# Nanobody mutations at the interface with an Anaerostipes HTH domain-containing protein

Target, an HTH domain-containing protein from Anaerostipes: MKRRSTEIMQAILRSKENDISAKQFMSRYDISRRTLKNDINEINDFLKTISMEEILITEDGSFKFGGGCLTEKQ

Starting nanobody, numbered sequentially along the chain: QVQLVESGGGSVQAGGSLRLSCAASGSPLSTYLMAWFRQAPGKGREGVAVIFGGIPIYDAVKGRFTISQDNAKNTLYLQMNSLKPEDTAMYYCAAYDFEAYYGSGPVTLNNFYWGQGTQVTVSS

Modelled complex:
Amino acid sequence: MKRRSTEIMQAILRSKENDISAKQFMSRYDISRRTLKNDINEINDFLKTISMEEILITEDGSFKFGGGCLTEKQ
Amino acid sequence: QVQLVESGGGSVQAGGSLRLSCAASGSPLSTYLMAWFRQAPGKGREGVAVIFGGIPIYDAVKGRFTISQDNAKNTLYLQMNSLKPEDTAMYYCAAYDFEAYYGSGPVTLNNFYWGQGTQVTVSS
Repeated sequence: MKRRSTEIMQAILRSKENDISAKQFMSRYDISRRTLKNDINEINDFLKTISMEEILITEDGSFKFGGGCLTEKQ
Repeated sequence: QVQLVESGGGSVQAGGSLRLSCAASGSPLSTYLMAWFRQAPGKGREGVAVIFGGIPIYDAVKGRFTISQDNAKNTLYLQMNSLKPEDTAMYYCAAYDFEAYYGSGPVTLNNFYWGQGTQVTVSS
């Protein structure tokens, strides 16, 4: 897993879901939303290996746990 | 290079408590993501609790189990309360080294260091 993905995962897991946003990571690392989404996909592969719920990016750029939000989107 | 040895398993009646220990040697636990996994008969190995950077980040059983780490003793713990028959399983201590796998492909359970396991049996 990339070092950036590991740092992002640590930040998300250590904070409350509503205290951190995709925009903050994009600004901090100078990356696009597409690049951030690829990092989150890599994180979710790791989380699946340890039986944790995946991290989802909401439409407003927040983060949340759980698969229920996938059904709301589609 | 880390070696993990679990202890503290046993038989207990439902509602009881057990404390599992995982003694580590060869490397400091503080350098790893540390986890407890369990495997019930006929099932796959599943994550139960995870601690990373000294912070518990996952608990599959919501408040019944508490993961903790004592870096001075180089030991990982799992306090198991309000035990139920469905908690019956072999419990494994596991360690993952992110720095060893930067730039590697998908992570699998084979990338973890594993202890031998300790059996927990909960009777009704």

All structures and binding effects described here were computed, and none was measured.

## CDR2 and CDR3 at the hydrophobic surface

Trial 1, I57→V + Y58→R in CDR2, was predicted to be beneficial and became the incumbent. Where I57 had touched target L13, the smaller valine reached L13, M52 and F65. R58 lost the tyrosine's packing and hydrogen bond to the target S51 backbone, only grazing M52 and E53. Binder V50 also gained target M52, so a closer hydrophobic fit may have outweighed that loss.

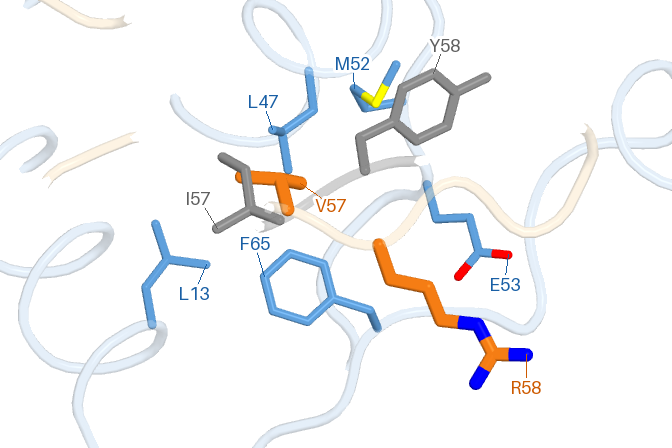
I57→V + Y58→R near target L13, M52, E53 and F65, with the old binder overlaid on the new pose, old side chains gray, new ones orange and target residues blue. In every panel, a dashed line is a polar contact in that particular model; the description keeps to bonds found in a majority of the models.

In trial 2, V107→I + F112→G in CDR3 was predicted to be strongly deleterious. I107 still met target F46, but glycine gave up the ring's contacts with F46 and I50. Despite new backbone hydrogen bonds, binder V50 and F52 also lost packing. Removal of the ring was the likelier cause.

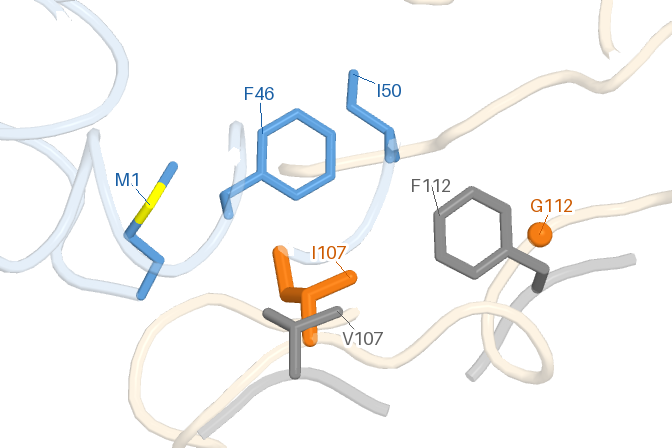
V107→I + F112→G with target M1, F46 and I50.

## The loops along the target's N-terminal helix

Trial 3 introduced F52→Y + I55→R + Y101→G + G103→D, a set predicted to be beneficial and carried forward. Y52 retained packing against target Q10 and L13, lost T6 and M9, and hydrogen-bonded to Q10 and R14. R55 traded hydrophobic contacts for hydrogen bonds to the target backbone at R14 and S15. In CDR3, G101 kept its backbone bond to target M1, and D103 and G105 formed their own. Polar groups appeared to suit this region, although no mutation was isolated.

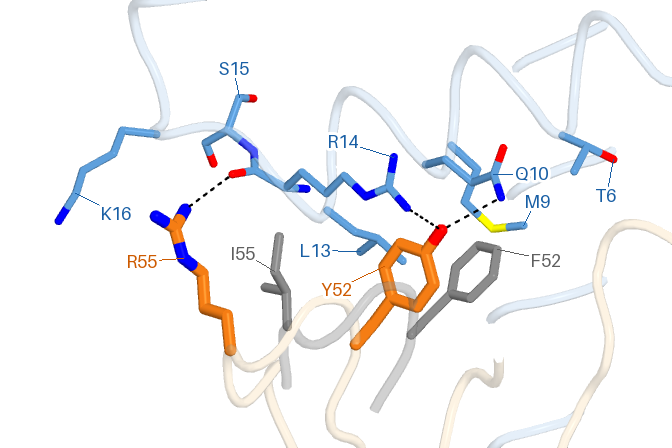
F52→Y + I55→R with target Q10, L13, R14 and S15.

The predicted effect of G101→R + Y102→T in trial 4 was neutral, and the incumbent stayed. Binder positions 101 and 103 lost their bonds to target M1, and threonine lacked the tyrosine's contacts with R3 and T6. These interactions therefore seemed dispensable.

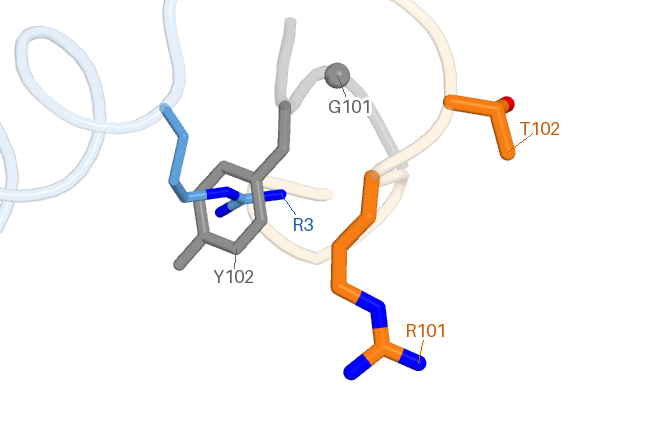
G101→R + Y102→T near target R3, with the old binder overlaid on the new pose.

Trial 5 combined Y96→R + Y102→E + L109→T + F112→S and was predicted to be severely deleterious. No reliable binding mode emerged. Binder Y96, L109 and F112 had covered target F46, T49 and I50, and charged or small polar replacements plausibly left that largely hydrophobic patch without a partner.

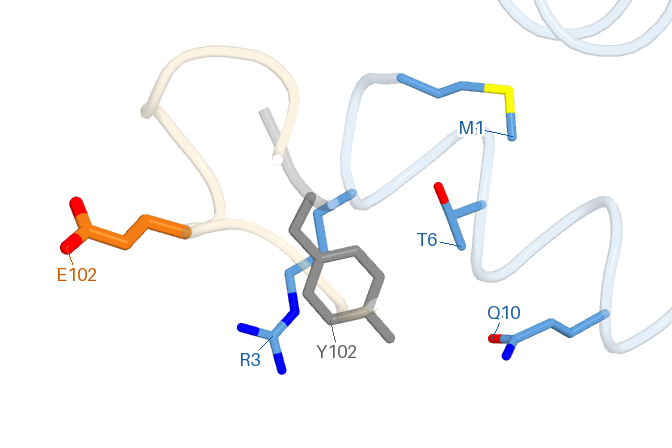
Y102→E near target R3 and T6, with the variant overlaid on the earlier design's pose.

For trial 6, Y52→Q + S104→M, the prediction was deleterious. Glutamine only brushed target Q10, L13 and R14, losing the tyrosine's packing and hydrogen bonds. Binder position 104 remained marginal to target M1, which pointed to the lost tyrosine.

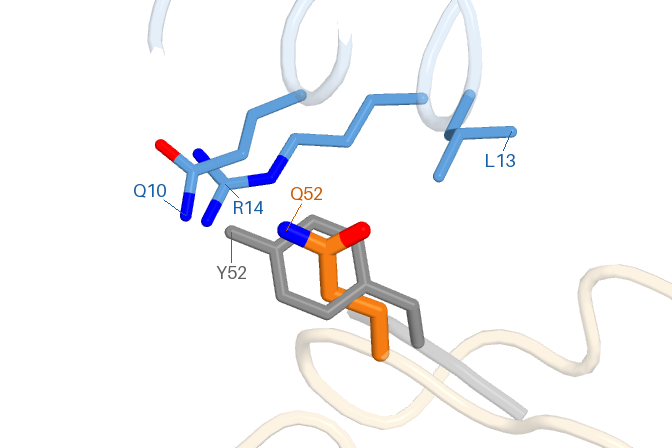
Y52→Q with target Q10, L13 and R14.

L33→V + F98→E + Y102→H + F112→Y, in trial 7, was predicted to be highly deleterious. The complex could not be modelled with confidence. Binder L33 (CDR1), F98 and F112 had all contacted target F46, with F98 also spanning T6, M9 and Q10. Burying glutamate there would probably be costly, though the other mutations may have contributed.

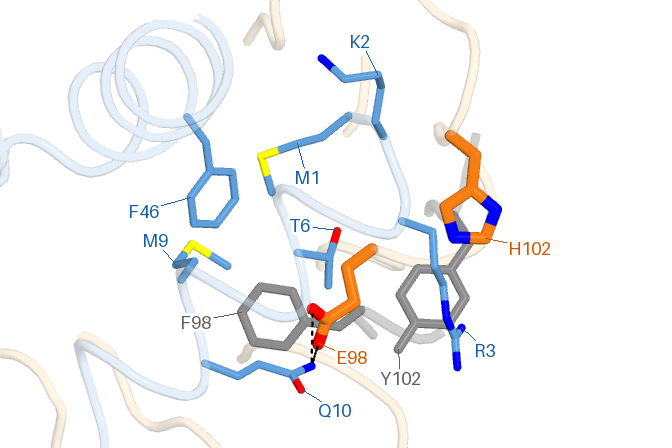
F98→E + Y102→H with target R3, T6, M9, Q10 and F46.

Trial 8 paired Y52→H + R58→A and was predicted to be deleterious. Histidine kept a hydrogen bond to target Q10 but lost the ring packing and the bond to R14. Alanine touched target M52 but removed the salt bridge that R58 made with target E53 in the incumbent. Either loss could have mattered.

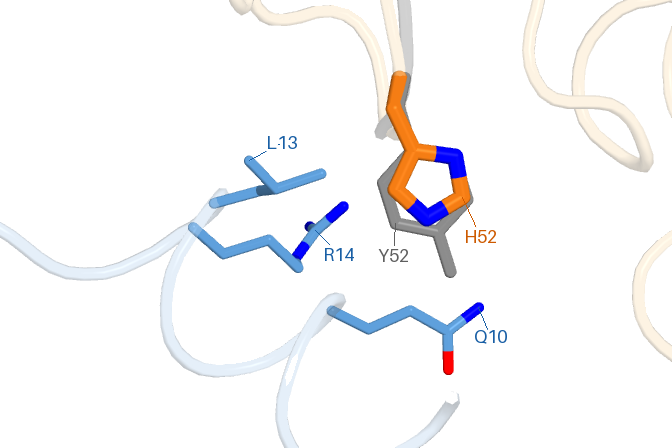
Y52→H with target Q10, L13 and R14.

In trial 9, L33→S + R58→E + F98→L + T108→I was predicted to be strongly deleterious. The nanobody had no dependable placement, leaving only the old contacts as a guide. The mutations shrank side chains that had met target F46 and put a negative charge where R58 had paired with target E53.

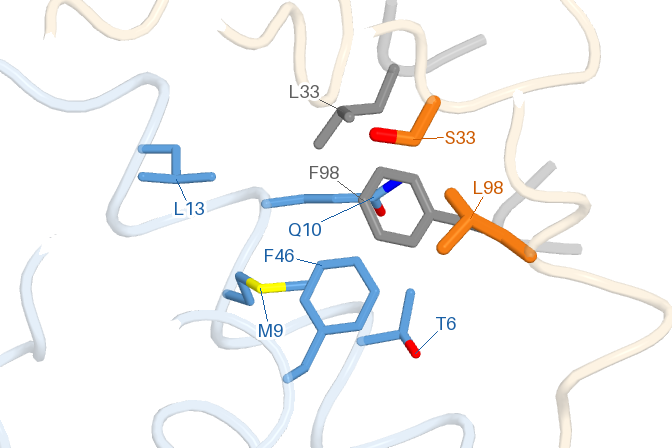
L33→S + F98→L with target T6, M9, Q10, L13 and F46.

The mutations of trial 10, Y52→H + D59→T + G105→S + L109→F, were together predicted to be deleterious. This time histidine contacted target L13 and R14 but lost Q10, again reproducing only part of the tyrosine's role. The other mutated positions behaved as before, while binder F98 lost target F46 and G101 lost its bond to M1.

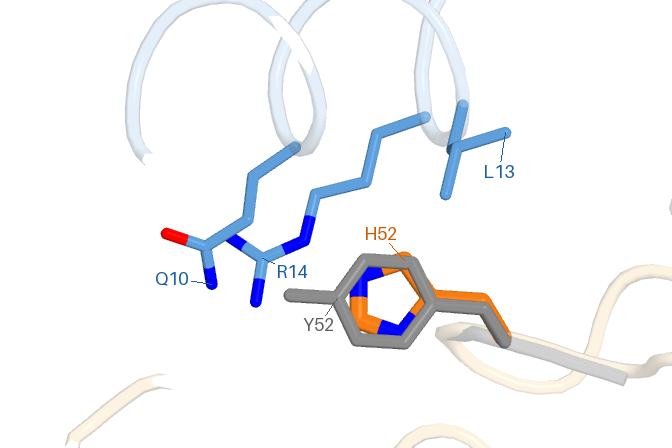
Y52→H with target Q10, L13 and R14.

## Side chains and backbone in CDR2 and CDR3

Trial 11, V57→G + G105→P, was predicted to be severely deleterious. Glycine abandoned the valine's packing against target L13 and M52. Proline, which has no amide hydrogen and restricts the backbone, lost the bond to target M1. A hydrophobic gap and a distorted CDR3 were both plausible causes.

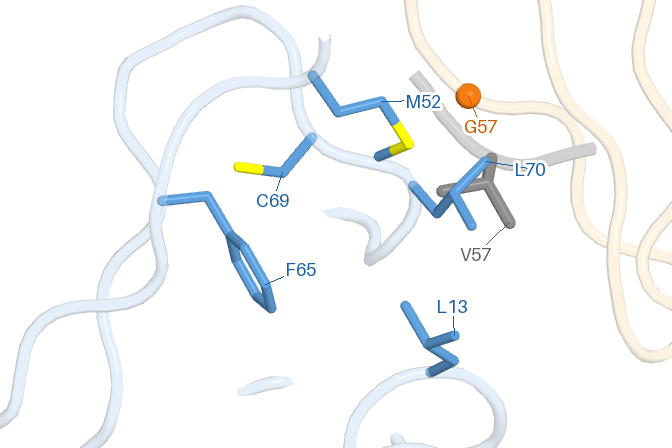
V57→G with target L13, M52, F65 and L70.

With G101→D + T108→S in trial 12, the predicted effect was deleterious. D101 preserved the backbone bond to target M1, and S108 remained at the fringe of target T49. The contacts did not explain the result.

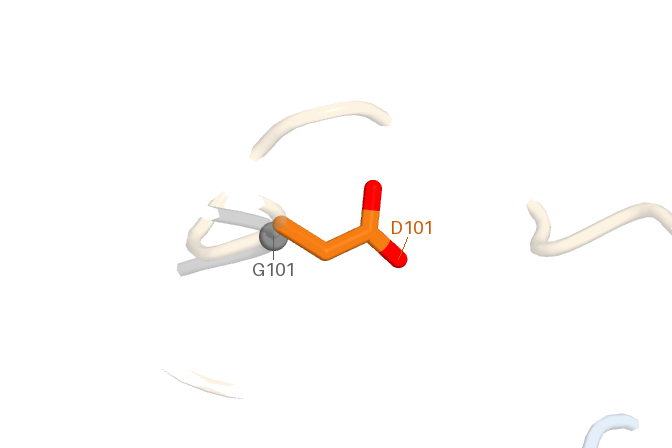
G101→D, with no target residue close enough to be drawn.

Trial 13 made Y102→D + S104→I, which was predicted to be neutral and was not retained. Aspartate lost target T6 but formed a salt bridge with R3, while I104 only skimmed M1. As in trial 4, the binder did not appear to need a ring at 102.

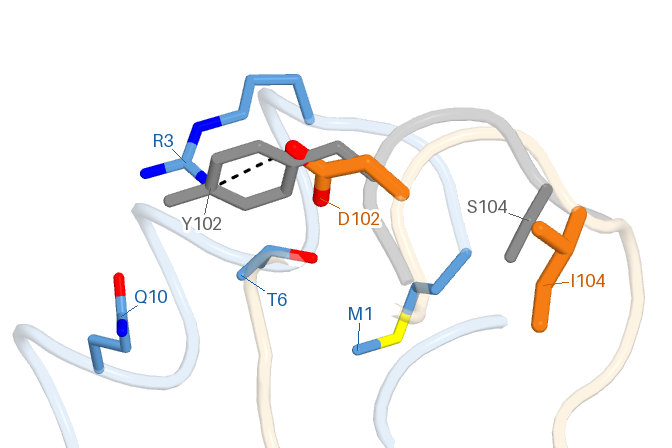
Y102→D + S104→I with target M1, R3 and T6.

Y52→M + Y102→F was predicted to be deleterious in trial 14. F102 preserved contact with target R3 and T6. Methionine lay against target Q10 and L13 but lost R14 and the hydrogen bonds, suggesting that hydrophobic bulk alone was insufficient at binder position 52.

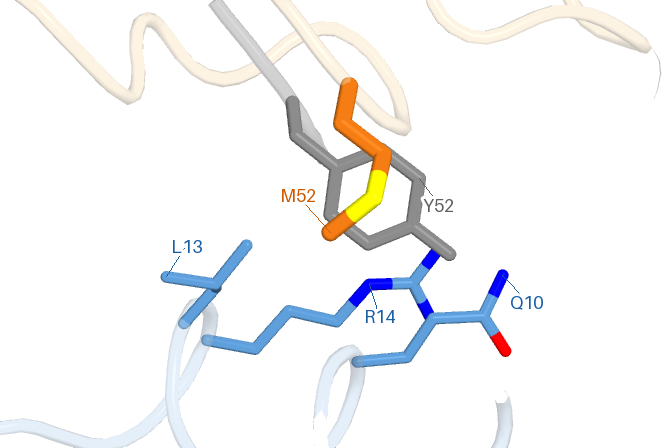
Y52→M with target Q10, L13 and R14.

In trial 15, P56→V + D59→R was predicted to be beneficial and became the incumbent. Proline had made no stable contact, whereas V56 formed a backbone hydrogen bond with target E72 and rested against Q74. Binder I51 also reached Q74, and R55 exchanged its bond to the target R14 backbone for one to T71. Replacing proline frees an amide hydrogen, which probably allowed pairing with the target strand. R59 made no lasting contact, but an effect of its charge could not be excluded.

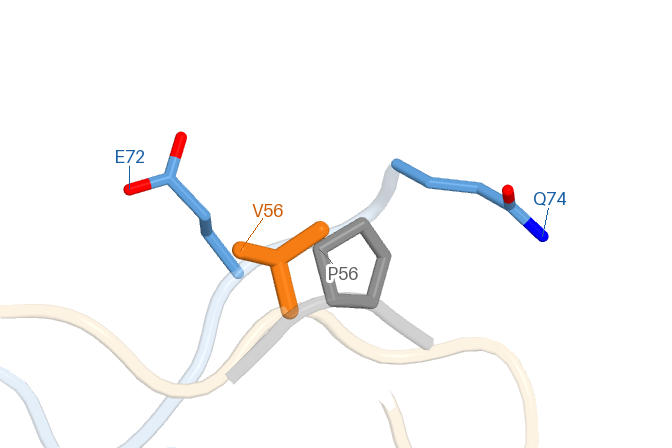
P56→V with target E72 and Q74.

Trial 16, Y52→P + G54→L + Y102→L + V107→L, was predicted to be strongly deleterious. Proline touched only target R14, L54 made no stable contact, and the pose shifted. Binder I51 and R55 lost their hold on target Q74 and T71. L102 and L107 kept their partners, and new salt bridges formed to target R3 and E53, but these apparently could not offset the disruption of CDR2.

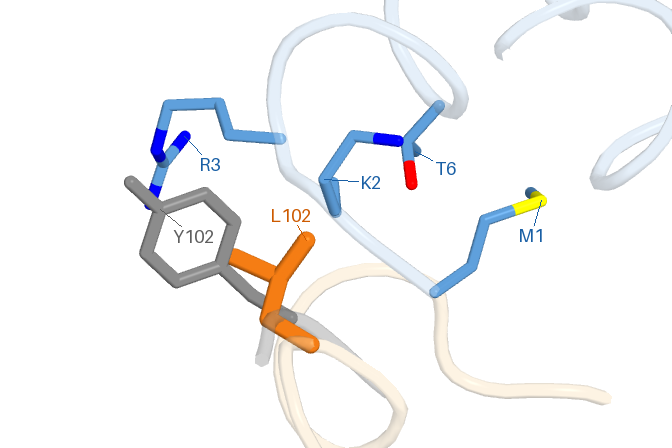
Y102→L with target M1, K2, R3 and T6.

## The interface as a whole

The best design came from trial 15 and carried F52→Y + I55→R + P56→V + I57→V + Y58→R + D59→R + Y101→G + G103→D. Its interface was confidently modelled, and it was predicted to be far better than the starting nanobody.

Final sequence: QVQLVESGGGSVQAGGSLRLSCAASGSPLSTYLMAWFRQAPGKGREGVAVIYGGRVVRRAVKGRFTISQDNAKNTLYLQMNSLKPEDTAMYYCAAYDFEAGYDSGPVTLNNFYWGQGTQVTVSS

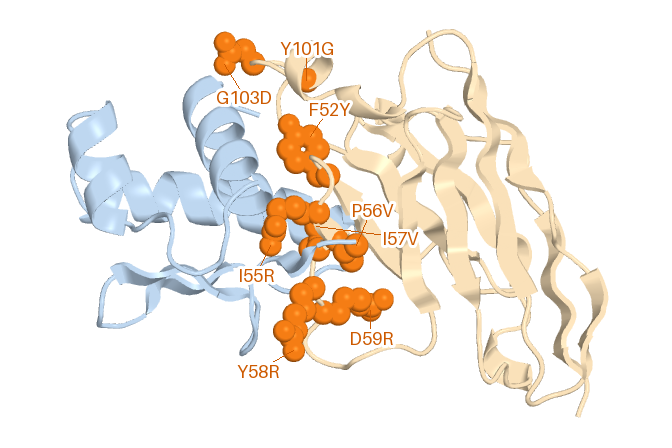
The final complex, with the target pale blue, the binder pale orange and side chains that differ from the start as orange spheres.

The predictions favored hydrophobic cover for target F46, T49 and I50, supplied by binder L33, Y96, F98, V107, L109 and F112 with help from F37 and V50. Every trial that altered L33, Y96, F98 or F112 was predicted to be strongly deleterious, although always alongside other mutations.

In CDR2, they favored tyrosine at 52, which both packed and hydrogen-bonded along the target helix; variants with glutamine, histidine, methionine or proline all fell short of their incumbents. They also favored arginine at 55 near target R14 and T71, valine at 56 with its backbone free to pair with E72, and valine at 57 against L13, M52 and F65. Arginine at 58 could pair with target E53, while binder positions 102 and 104 appeared more permissive.

On these predictions, the changes to avoid were smaller or more polar side chains around target F46, loss of binder Y52, glycine at 57, and proline at 52, 56 or 105.